Antibody mutations against the lipoyl-binding domain of Treponema denticola glycine cleavage system H protein

The target, this lipoyl-binding domain, has the sequence: IGIIGISDYAQSEMGDVVFIELPEVGDEVTADKACATVESVKAVFEIISPMTGKVVEINEELLDAPEKINEDAFGSWFFKVE

The starting antibody Fv has these heavy and light chains: VH: QVQLQESGPGLVKPSETLSLTCTVSGGSISSGPYYWGWIRQPPGKGLEWIGSILYTGRSYYNPSLKSRVTISVDTSKNQFSLKMNSMTAADTAVYYCARSGGKQIEPYLIVQPRSFPYWGQGTLVTVSS VL: QSALTQPPSVSGAPGQRVAISCTGSSANIGASVDVHWYQQLPRTAPKLLIYGNDKRPSGVPDRFSGSQSGTSASLVITGLQPEDEADYFCQSVDSNVFAQVFGTGTKVTVL

Here is the predicted structure of the unmutated complex.
Amino acid sequence: IGIIGISDYAQSEMGDVVFIELPEVGDEVTADKACATVESVKAVFEIISPMTGKVVEINEELLDAPEKINEDAFGSWFFKVE
Amino acid sequence: QVQLQESGPGLVKPSETLSLTCTVSGGSISSGPYYWGWIRQPPGKGLEWIGSILYTGRSYYNPSLKSRVTISVDTSKNQFSLKMNSMTAADTAVYYCARSGGKQIEPYLIVQPRSFPYWGQGTLVTVSS
Amino acid sequence: QSALTQPPSVSGAPGQRVAISCTGSSANIGASVDVHWYQQLPRTAPKLLIYGNDKRPSGVPDRFSGSQSGTSASLVITGLQPEDEADYFCQSVDSNVFAQVFGTGTKVTVL
Repeated sequence: IGIIGISDYAQSEMGDVVFIELPEVGDEVTADKACATVESVKAVFEIISPMTGKVVEINEELLDAPEKINEDAFGSWFFKVE
Repeated sequence: QVQLQESGPGLVKPSETLSLTCTVSGGSISSGPYYWGWIRQPPGKGLEWIGSILYTGRSYYNPSLKSRVTISVDTSKNQFSLKMNSMTAADTAVYYCARSGGKQIEPYLIVQPRSFPYWGQGTLVTVSS
Repeated sequence: QSALTQPPSVSGAPGQRVAISCTGSSANIGASVDVHWYQQLPRTAPKLLIYGNDKRPSGVPDRFSGSQSGTSASLVITGLQPEDEADYFCQSVDSNVFAQVFGTGTKVTVL
């Protein structure tokens, strides 16, 4: 099980996060391909998957409260892949 | 390099709908989550952002125009389009299409800032009876 | 209300320094939202001149510089040249409604 998220440095570069688009449970993600989108007041950020696999869980709290990424990058995991 | 070219009518009658298309060459709309934008400039006046769209169809609009504007993307034609309803003389302007920039900041993160480094030539749209 | 305020015009002789202010609010520049600047020569499309407050794209001379402090930003042109005669626009984002916002524009005249 791989856990996909971003570093604290990455969230500091993003500025205030306002929206996140995650894959759905059951979706396939491919190594080195885009798998999620994070939007901030500064920019849009494309998340590239480090691995290939099937999405088994998403962090639904981020869909309603994406600003948690700025508050706690480590605790704000995006999705899990097997 | 990516190039953008506006196309559409140069004359629109009052109350009618403006339809413009931006054709993208030298790159693909679906290559990343770039903002594809429409910006206008009335003659002798400043720039006004109309709206922007991502290749997924997710769009953002200037609140003052949102009720009468639709932006759409057609990735199979490598085009994005503007529809603006209920045109008036105040809508006479040069209309530009534009694309945001992109920069990789980590191995697995690409940023698309909200600046526009790439612009079309612009097309004058006149609203007249 | 949503536009960023710029002086309508500034002027200088060749070789001089000119500065263009861009005044926003707590909802945009004051919310740590980056400021971008564009140069527009007559009858041409805008050209990105400064992005991210102070960064120059490739090909933009270092006599153009940008800065941001508080709710305002500034574009400075040193060593003013005749080809710098153009309109200049700042740009930011209104963080409440996520709308791109341009400044009112400044005409630079080279005397």

The site centers on the target's strand residues Glu39, Ser40 and Ala43 to Ile48, with Val41 and Lys42 in the loop between. Nearby lie Val18, Phe19 and the helical residues Ala10 and Met14. The antibody's CDR-H3 pairs backbone to backbone with target Val44, Glu46 and Ile48, while CDR-H2 meets Glu39 and the light chain covers the loop.

Numbering is sequential along each chain, and antibody residues are marked heavy or light. All structures and outcomes here come from a prediction model, and real binding may differ. Each step is compared with the parent sequence, the best design up to that point.

Step 1. Glutamates in place of heavy Pro33 and Leu54, with isoleucine in place of heavy Pro113, score below the parent sequence. Pro33 rests against target Val44 and Glu46, Leu54 grazes Glu39 and Val44, and Pro113 grazes Lys42 and Ala43. The variant cannot be placed reliably, perhaps because it brings acids toward two target glutamates.

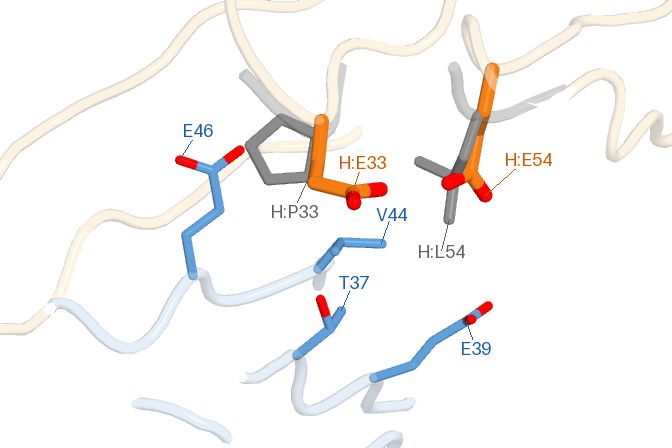
Glutamates in place of heavy Pro33 and Leu54 near target Glu39, Val44 and Glu46, with old side chains gray, new ones orange and target residues blue. The close-ups each come from a single predicted structure, whose polar contacts are dashed; the discussion ignores those that don't recur across predictions.

Step 2. Methionine in place of heavy Gly32, lysine in place of heavy Pro33 and glycine in place of heavy Arg114 rank worse. The first two positions sit by target Glu46, and Arg114 hydrogen-bonds to the backbone of Ser40, Val41 and Lys42. Removing its side chain may loosen that grip, but the new pose is uncertain.

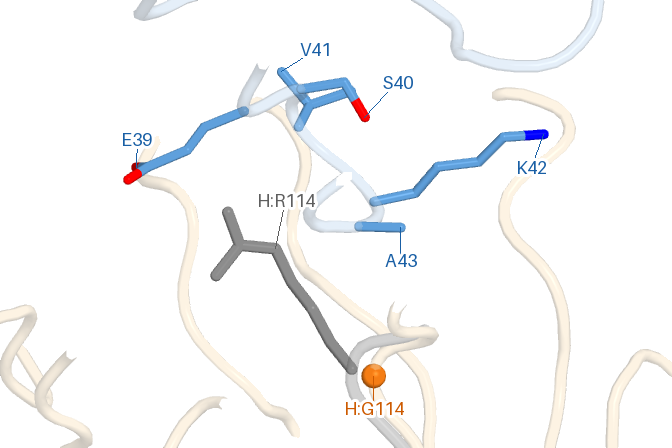
Glycine in place of heavy Arg114, with target Glu39 to Ala43.

Step 3. Aspartate in place of heavy Leu109 is predicted to diminish binding. The leucine nestles among target Ala10, Met14 and Phe45, and the variant has no dependable pose. Burying a charge in this hydrophobic patch is probably costly.

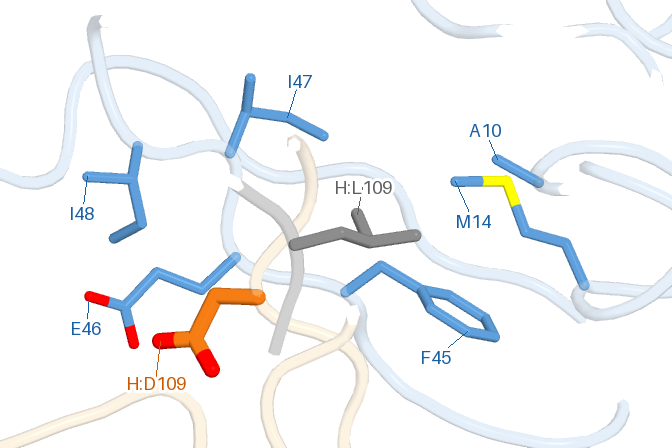
Aspartate in place of heavy Leu109, laid onto the parent's pose near target Ala10, Met14 and Phe45.

Step 4. Aspartate in place of heavy Arg58 underperforms in silico. The arginine lies against target Phe19 and forms a salt bridge with Glu39. Reversing its charge likely turns attraction into repulsion, and no clear binding mode emerges.

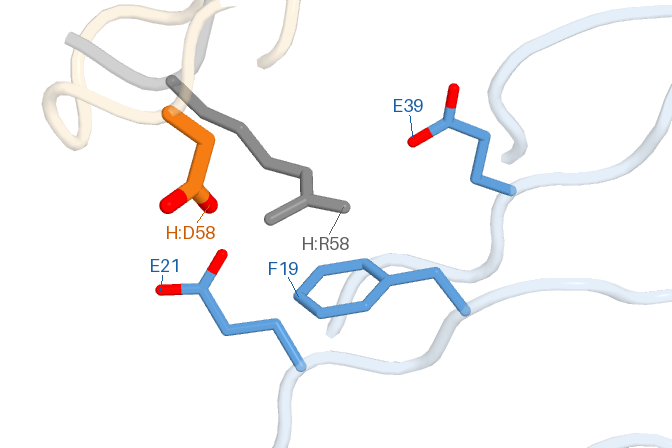
Aspartate in place of heavy Arg58, with target Phe19, Glu21 and Glu39.

Step 5. Phenylalanine in place of light Asp34 is inferior by the score. This CDR-L1 aspartate touches target Lys42, and the variant's position is unresolved. A small acid presumably suits the lysine better than a bulky neutral ring does.

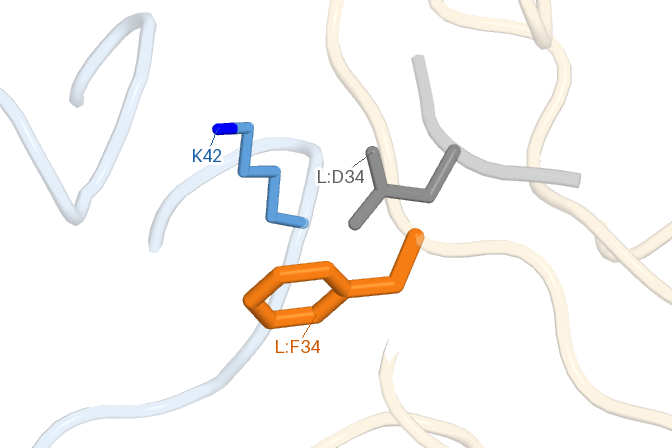
Phenylalanine in place of light Asp34, beside target Lys42.

Step 6. Phenylalanine in place of heavy Tyr35, aspartate in place of heavy Leu109 and leucine in place of light Asp34 rank worse. The original residues meet target Val44, the hydrophobic patch and Lys42, respectively, and the pose again becomes uncertain. Heavy Asp109 already does poorly alone, so we learn little about its companions.

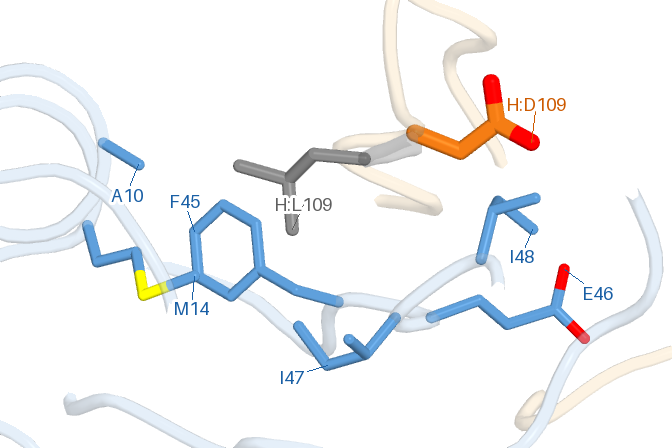
Aspartate in place of heavy Leu109, with target Ala10, Met14 and Phe45.

Step 7. Arginine in place of heavy Leu109 scores below the parent sequence. The leucine's fit against target Ala10, Met14 and Phe45 gives way to an unreliable pose. The patch seems to dislike charge of either sign.

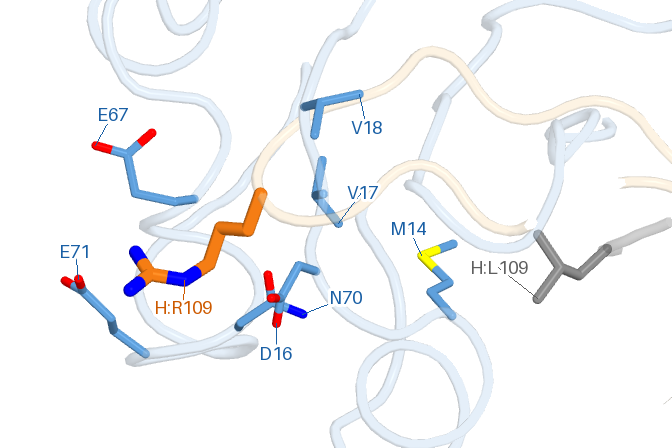
Arginine in place of heavy Leu109, laid onto the parent's pose near target Met14, Asp16 and Val18.

Step 8. Phenylalanine in place of heavy Leu109 is predicted to boost binding. The ring keeps target Ala10 and Phase-matched partner Phe45 and trades Met14 for Ile47, so a larger hydrophobic group plausibly fills the patch better. Elsewhere, light Phe98 reaches Glu39 and heavy Tyr108 loses side-chain contact with Ile48. This becomes the parent sequence.

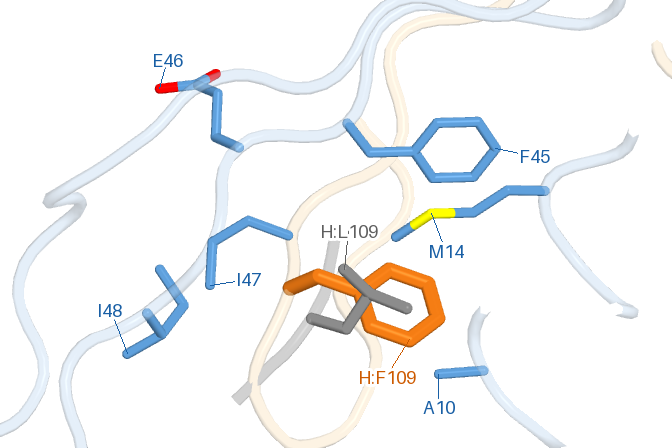
Phenylalanine in place of heavy Leu109, with target Ala10, Met14, Phe45 and Ile47.

Step 9. Serine in place of heavy Pro33, proline in place of heavy Gln104 and isoleucine in place of heavy Val111 rank far worse. Pro33 meets target Thr37, Val44 and Glu46, Val111 meets Phe45, and Gln104 has no stable partner. Moving prolines may reshape the loops, but the variant cannot be located well enough to tell.

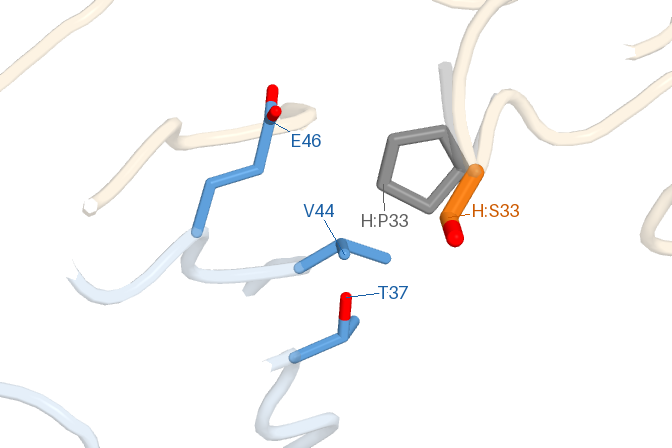
Serine in place of heavy Pro33, laid onto the parent's pose near target Thr37, Val44 and Glu46.

Step 10. Arginine in place of heavy Pro33, phenylalanine in place of light Ser95 and proline in place of light Phe98 score far below the parent sequence. Besides altering Pro33 again, this crowds a position next to target Val41 and removes a ring lying across Val18 and Glu39 to Val41. With no trustworthy pose, the cause stays open.

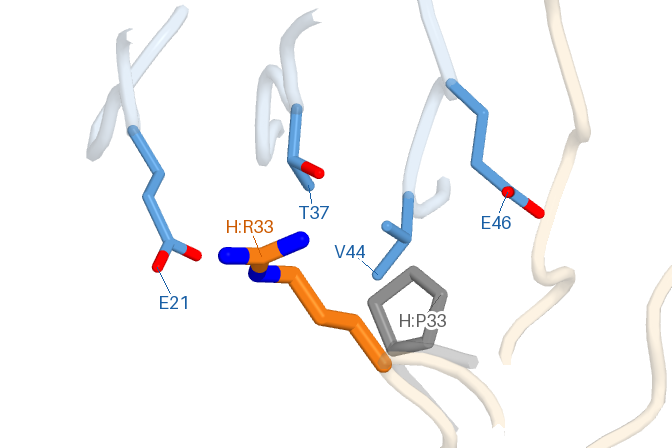
Arginine in place of heavy Pro33, laid onto the parent's pose near target Thr37, Val44 and Glu46.

Step 11. Aspartates in place of heavy Tyr55 and light Ser95, with methionine in place of heavy Tyr108, rank about level, so the parent sequence stays. Heavy position 55 has no lasting contact either way. Heavy Met108 loses target Pro50 but keeps the backbone hydrogen bond to Ile48, which needs no particular side chain. Light Asp95 presses on Val41 but approaches the like-charged Asp16, so gains and losses may cancel.

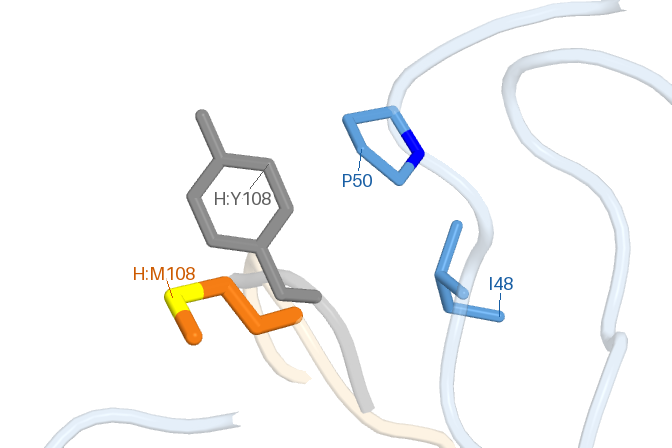
Methionine in place of heavy Tyr108, with target Ile48 and Pro50.

Step 12. Arginine in place of heavy Tyr60, asparagine in place of light Ser32 and threonine in place of light Val33 outperform the parent sequence in silico. The tyrosine's hydrogen bond to target Glu39 becomes a salt bridge. Both new light residues brush the Val41 region, and heavy Phe109 gains Met14. Charge pairing is a plausible contributor, though it is not isolated. All three mutations carry forward.

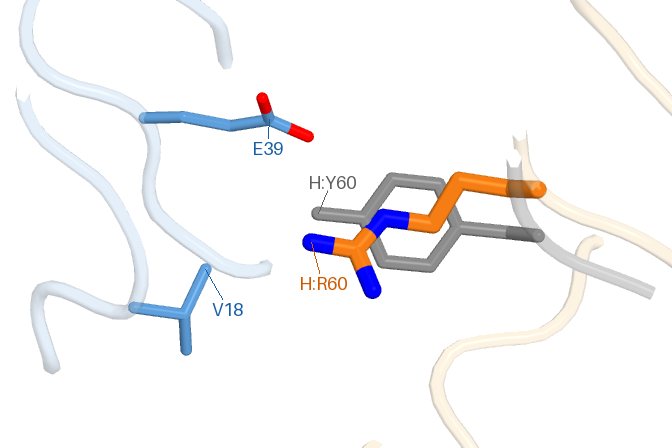
Arginine in place of heavy Tyr60, with target Val18 and Glu39.

Step 13. Tyrosine in place of heavy Phe109, proline in place of light Ala31 and threonine in place of light Ser95 are inferior by the score. The light positions keep their contacts with target Lys42 and Val41, while the tyrosine loses Met14. Its hydroxyl may be unwelcome in the patch, although light Val93 also loses Val41.

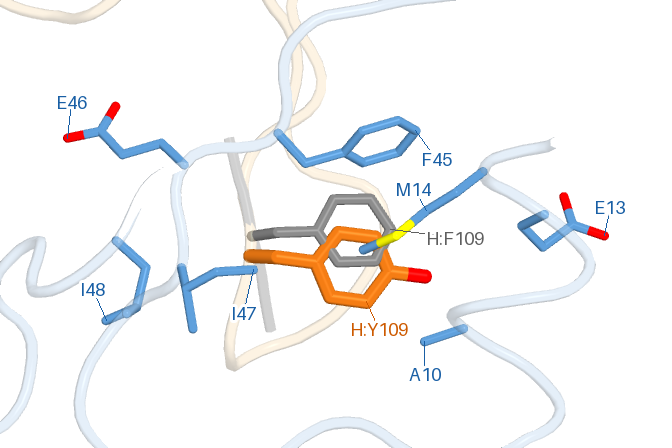
Tyrosine in place of heavy Phe109, with target Ala10, Met14, Phe45 and Ile47.

Step 14. Isoleucine in place of heavy Val111, histidine in place of heavy Gln112 and tryptophan in place of heavy Arg114 are superior by the score. The isoleucine stays on target Phe45, and the histidine retains hydrogen bonds to Val44 and Glu46 while fitting closer to Glu46. The tryptophan gives up the arginine's salt bridge to Glu39 but keeps a hydrogen bond to the Ser40 backbone and covers Lys42, Ala43 and Val44. Light Asp34 gains a salt bridge to Lys42. Broader coverage may help, but the credit belongs to the set, which enters the parent sequence.

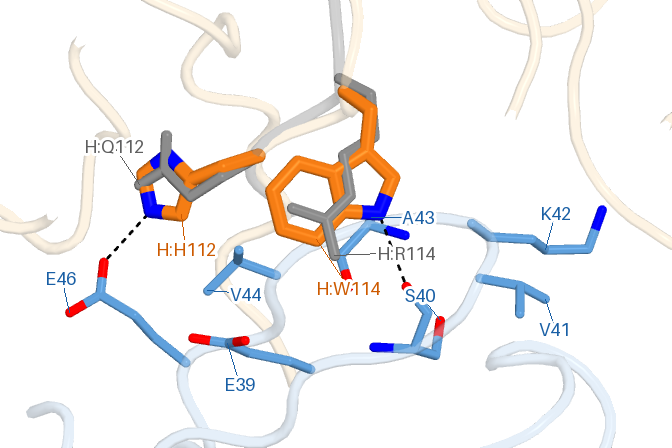
Tryptophan in place of heavy Arg114 and histidine in place of heavy Gln112, with target Glu39 to Val44 and Glu46.

Step 15. Serine in place of heavy Pro33, leucine in place of heavy Phe109 and lysine in place of heavy Pro113 rank worse. The serine adds hydrogen bonds to target Thr37 and Glu46 but loses Val44, and the lysine, like the proline, only skims the surface. The leucine gives up Met14 and Ile47, consistent with the ring's advantage in step 8.

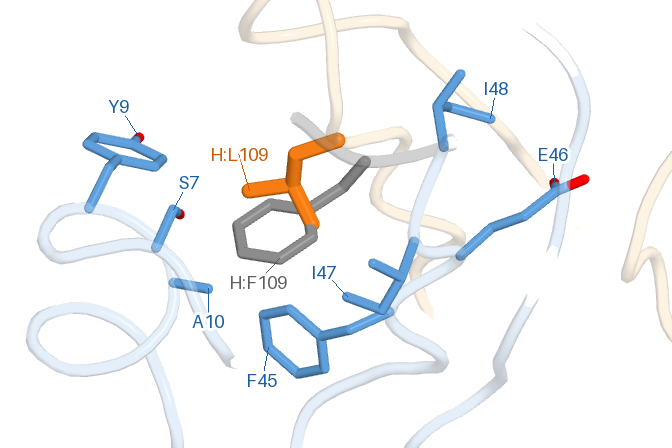
Leucine in place of heavy Phe109, with target Ala10, Phe45 and Ile47.

Step 16. Glutamine in place of heavy Phe109, proline in place of heavy Ile110 and isoleucine in place of light Thr33 underperform by a wide margin in silico. Light position 33 still meets target Val41, but the glutamine finds no firm contact. Proline has no backbone NH to donate, and the pairing with Glu46 disappears, as does heavy Tyr108's with Ile48. CDR-H3 appears to peel away from the strand.

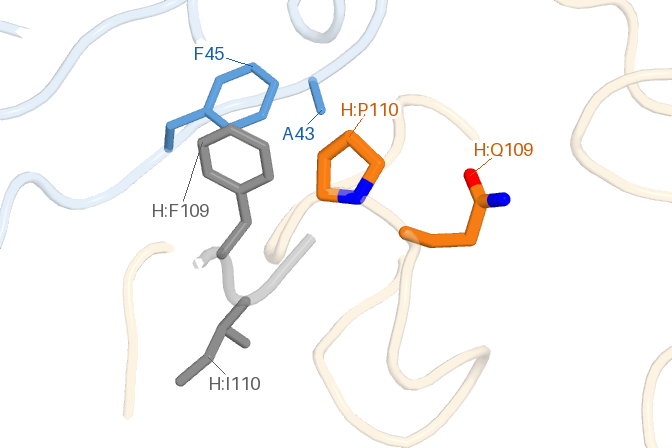
Glutamine in place of heavy Phe109 and proline in place of heavy Ile110, with the parent laid onto the new pose near target Ala43 and Phe45.

Step 17. Glycine in place of heavy Ile111, glutamate in place of heavy Pro113 and leucine in place of heavy Trp114 are predicted to diminish binding. The glycine hardly reaches target Phe45, and the glutamate stays peripheral. The leucine keeps Lys42 and Ala43 but loses Val44 and the Ser40 hydrogen bond. The smaller side chains likely leave too much surface uncovered.

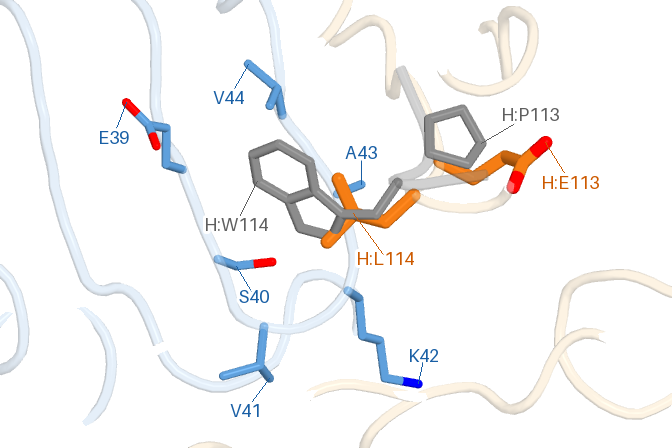
Leucine in place of heavy Trp114 and glutamate in place of heavy Pro113, with target Ser40 to Val44.

Step 18. Methionine in place of heavy Phe109, lysine in place of heavy Ile110 and arginine in place of light Thr33 score below the parent sequence. The methionine reaches the same target residues as the ring, and the arginine still meets Val41. The lysine keeps the Glu46 backbone bond but loses Ile48. These modest contact changes do not fully explain the result.

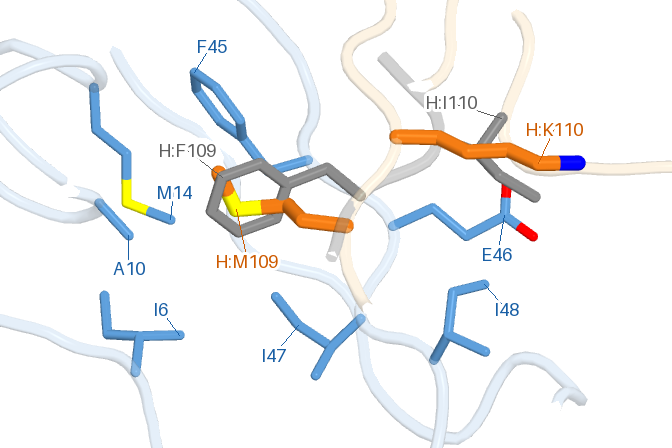
Methionine in place of heavy Phe109 and lysine in place of heavy Ile110, with target Met14 and Phe45 to Ile48.

The best design comes from step 14 and includes the mutations of steps 8 and 12. It ranks far better than the start, with a confidently predicted interface. Its sequence is: VH: QVQLQESGPGLVKPSETLSLTCTVSGGSISSGPYYWGWIRQPPGKGLEWIGSILYTGRSRYNPSLKSRVTISVDTSKNQFSLKMNSMTAADTAVYYCARSGGKQIEPYFIIHPWSFPYWGQGTLVTVSS VL: QSALTQPPSVSGAPGQRVAISCTGSSANIGANTDVHWYQQLPRTAPKLLIYGNDKRPSGVPDRFSGSQSGTSASLVITGLQPEDEADYFCQSVDSNVFAQVFGTGTKVTVL

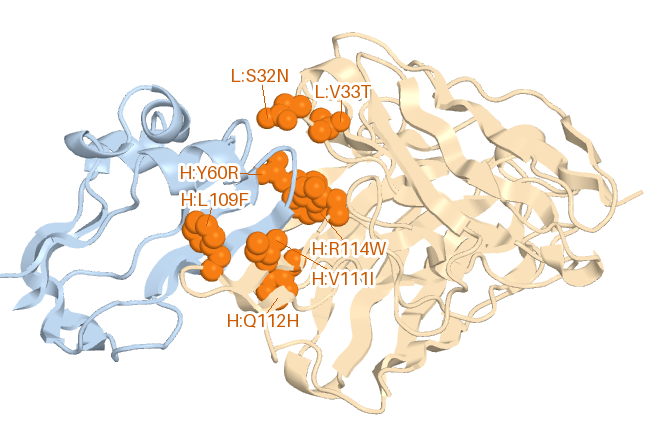
The final complex, with the target pale blue, the antibody pale orange and side chains that differ from the start as orange spheres.

So what does this target want? The predictions favor a CDR-H3 whose backbone pairs with target Val44, Glu46 and Ile48 through heavy positions 112, 110 and 108. They favor phenylalanine at heavy 109, in the patch of Ala10, Met14, Phe45 and Ile47, flanked by isoleucines at heavy 110 and 111. Heavy His112 and Trp114 cover the strand, though their benefit is seen only in combination.

Around this core, the favored design offers heavy Arg58 and Arg60 to target Glu39, light Asp34 to Lys42, and the ring of light Phe98 to Val18 and Val41. The predictions argue against charge at heavy 109, an acid at heavy 58 and a bulky hydrophobic residue at light 34. Less certainly, because these mutations come in groups, they discourage replacing heavy Pro33, shrinking heavy 111 or 114, and putting proline at heavy 110, where the backbone must pair with the target.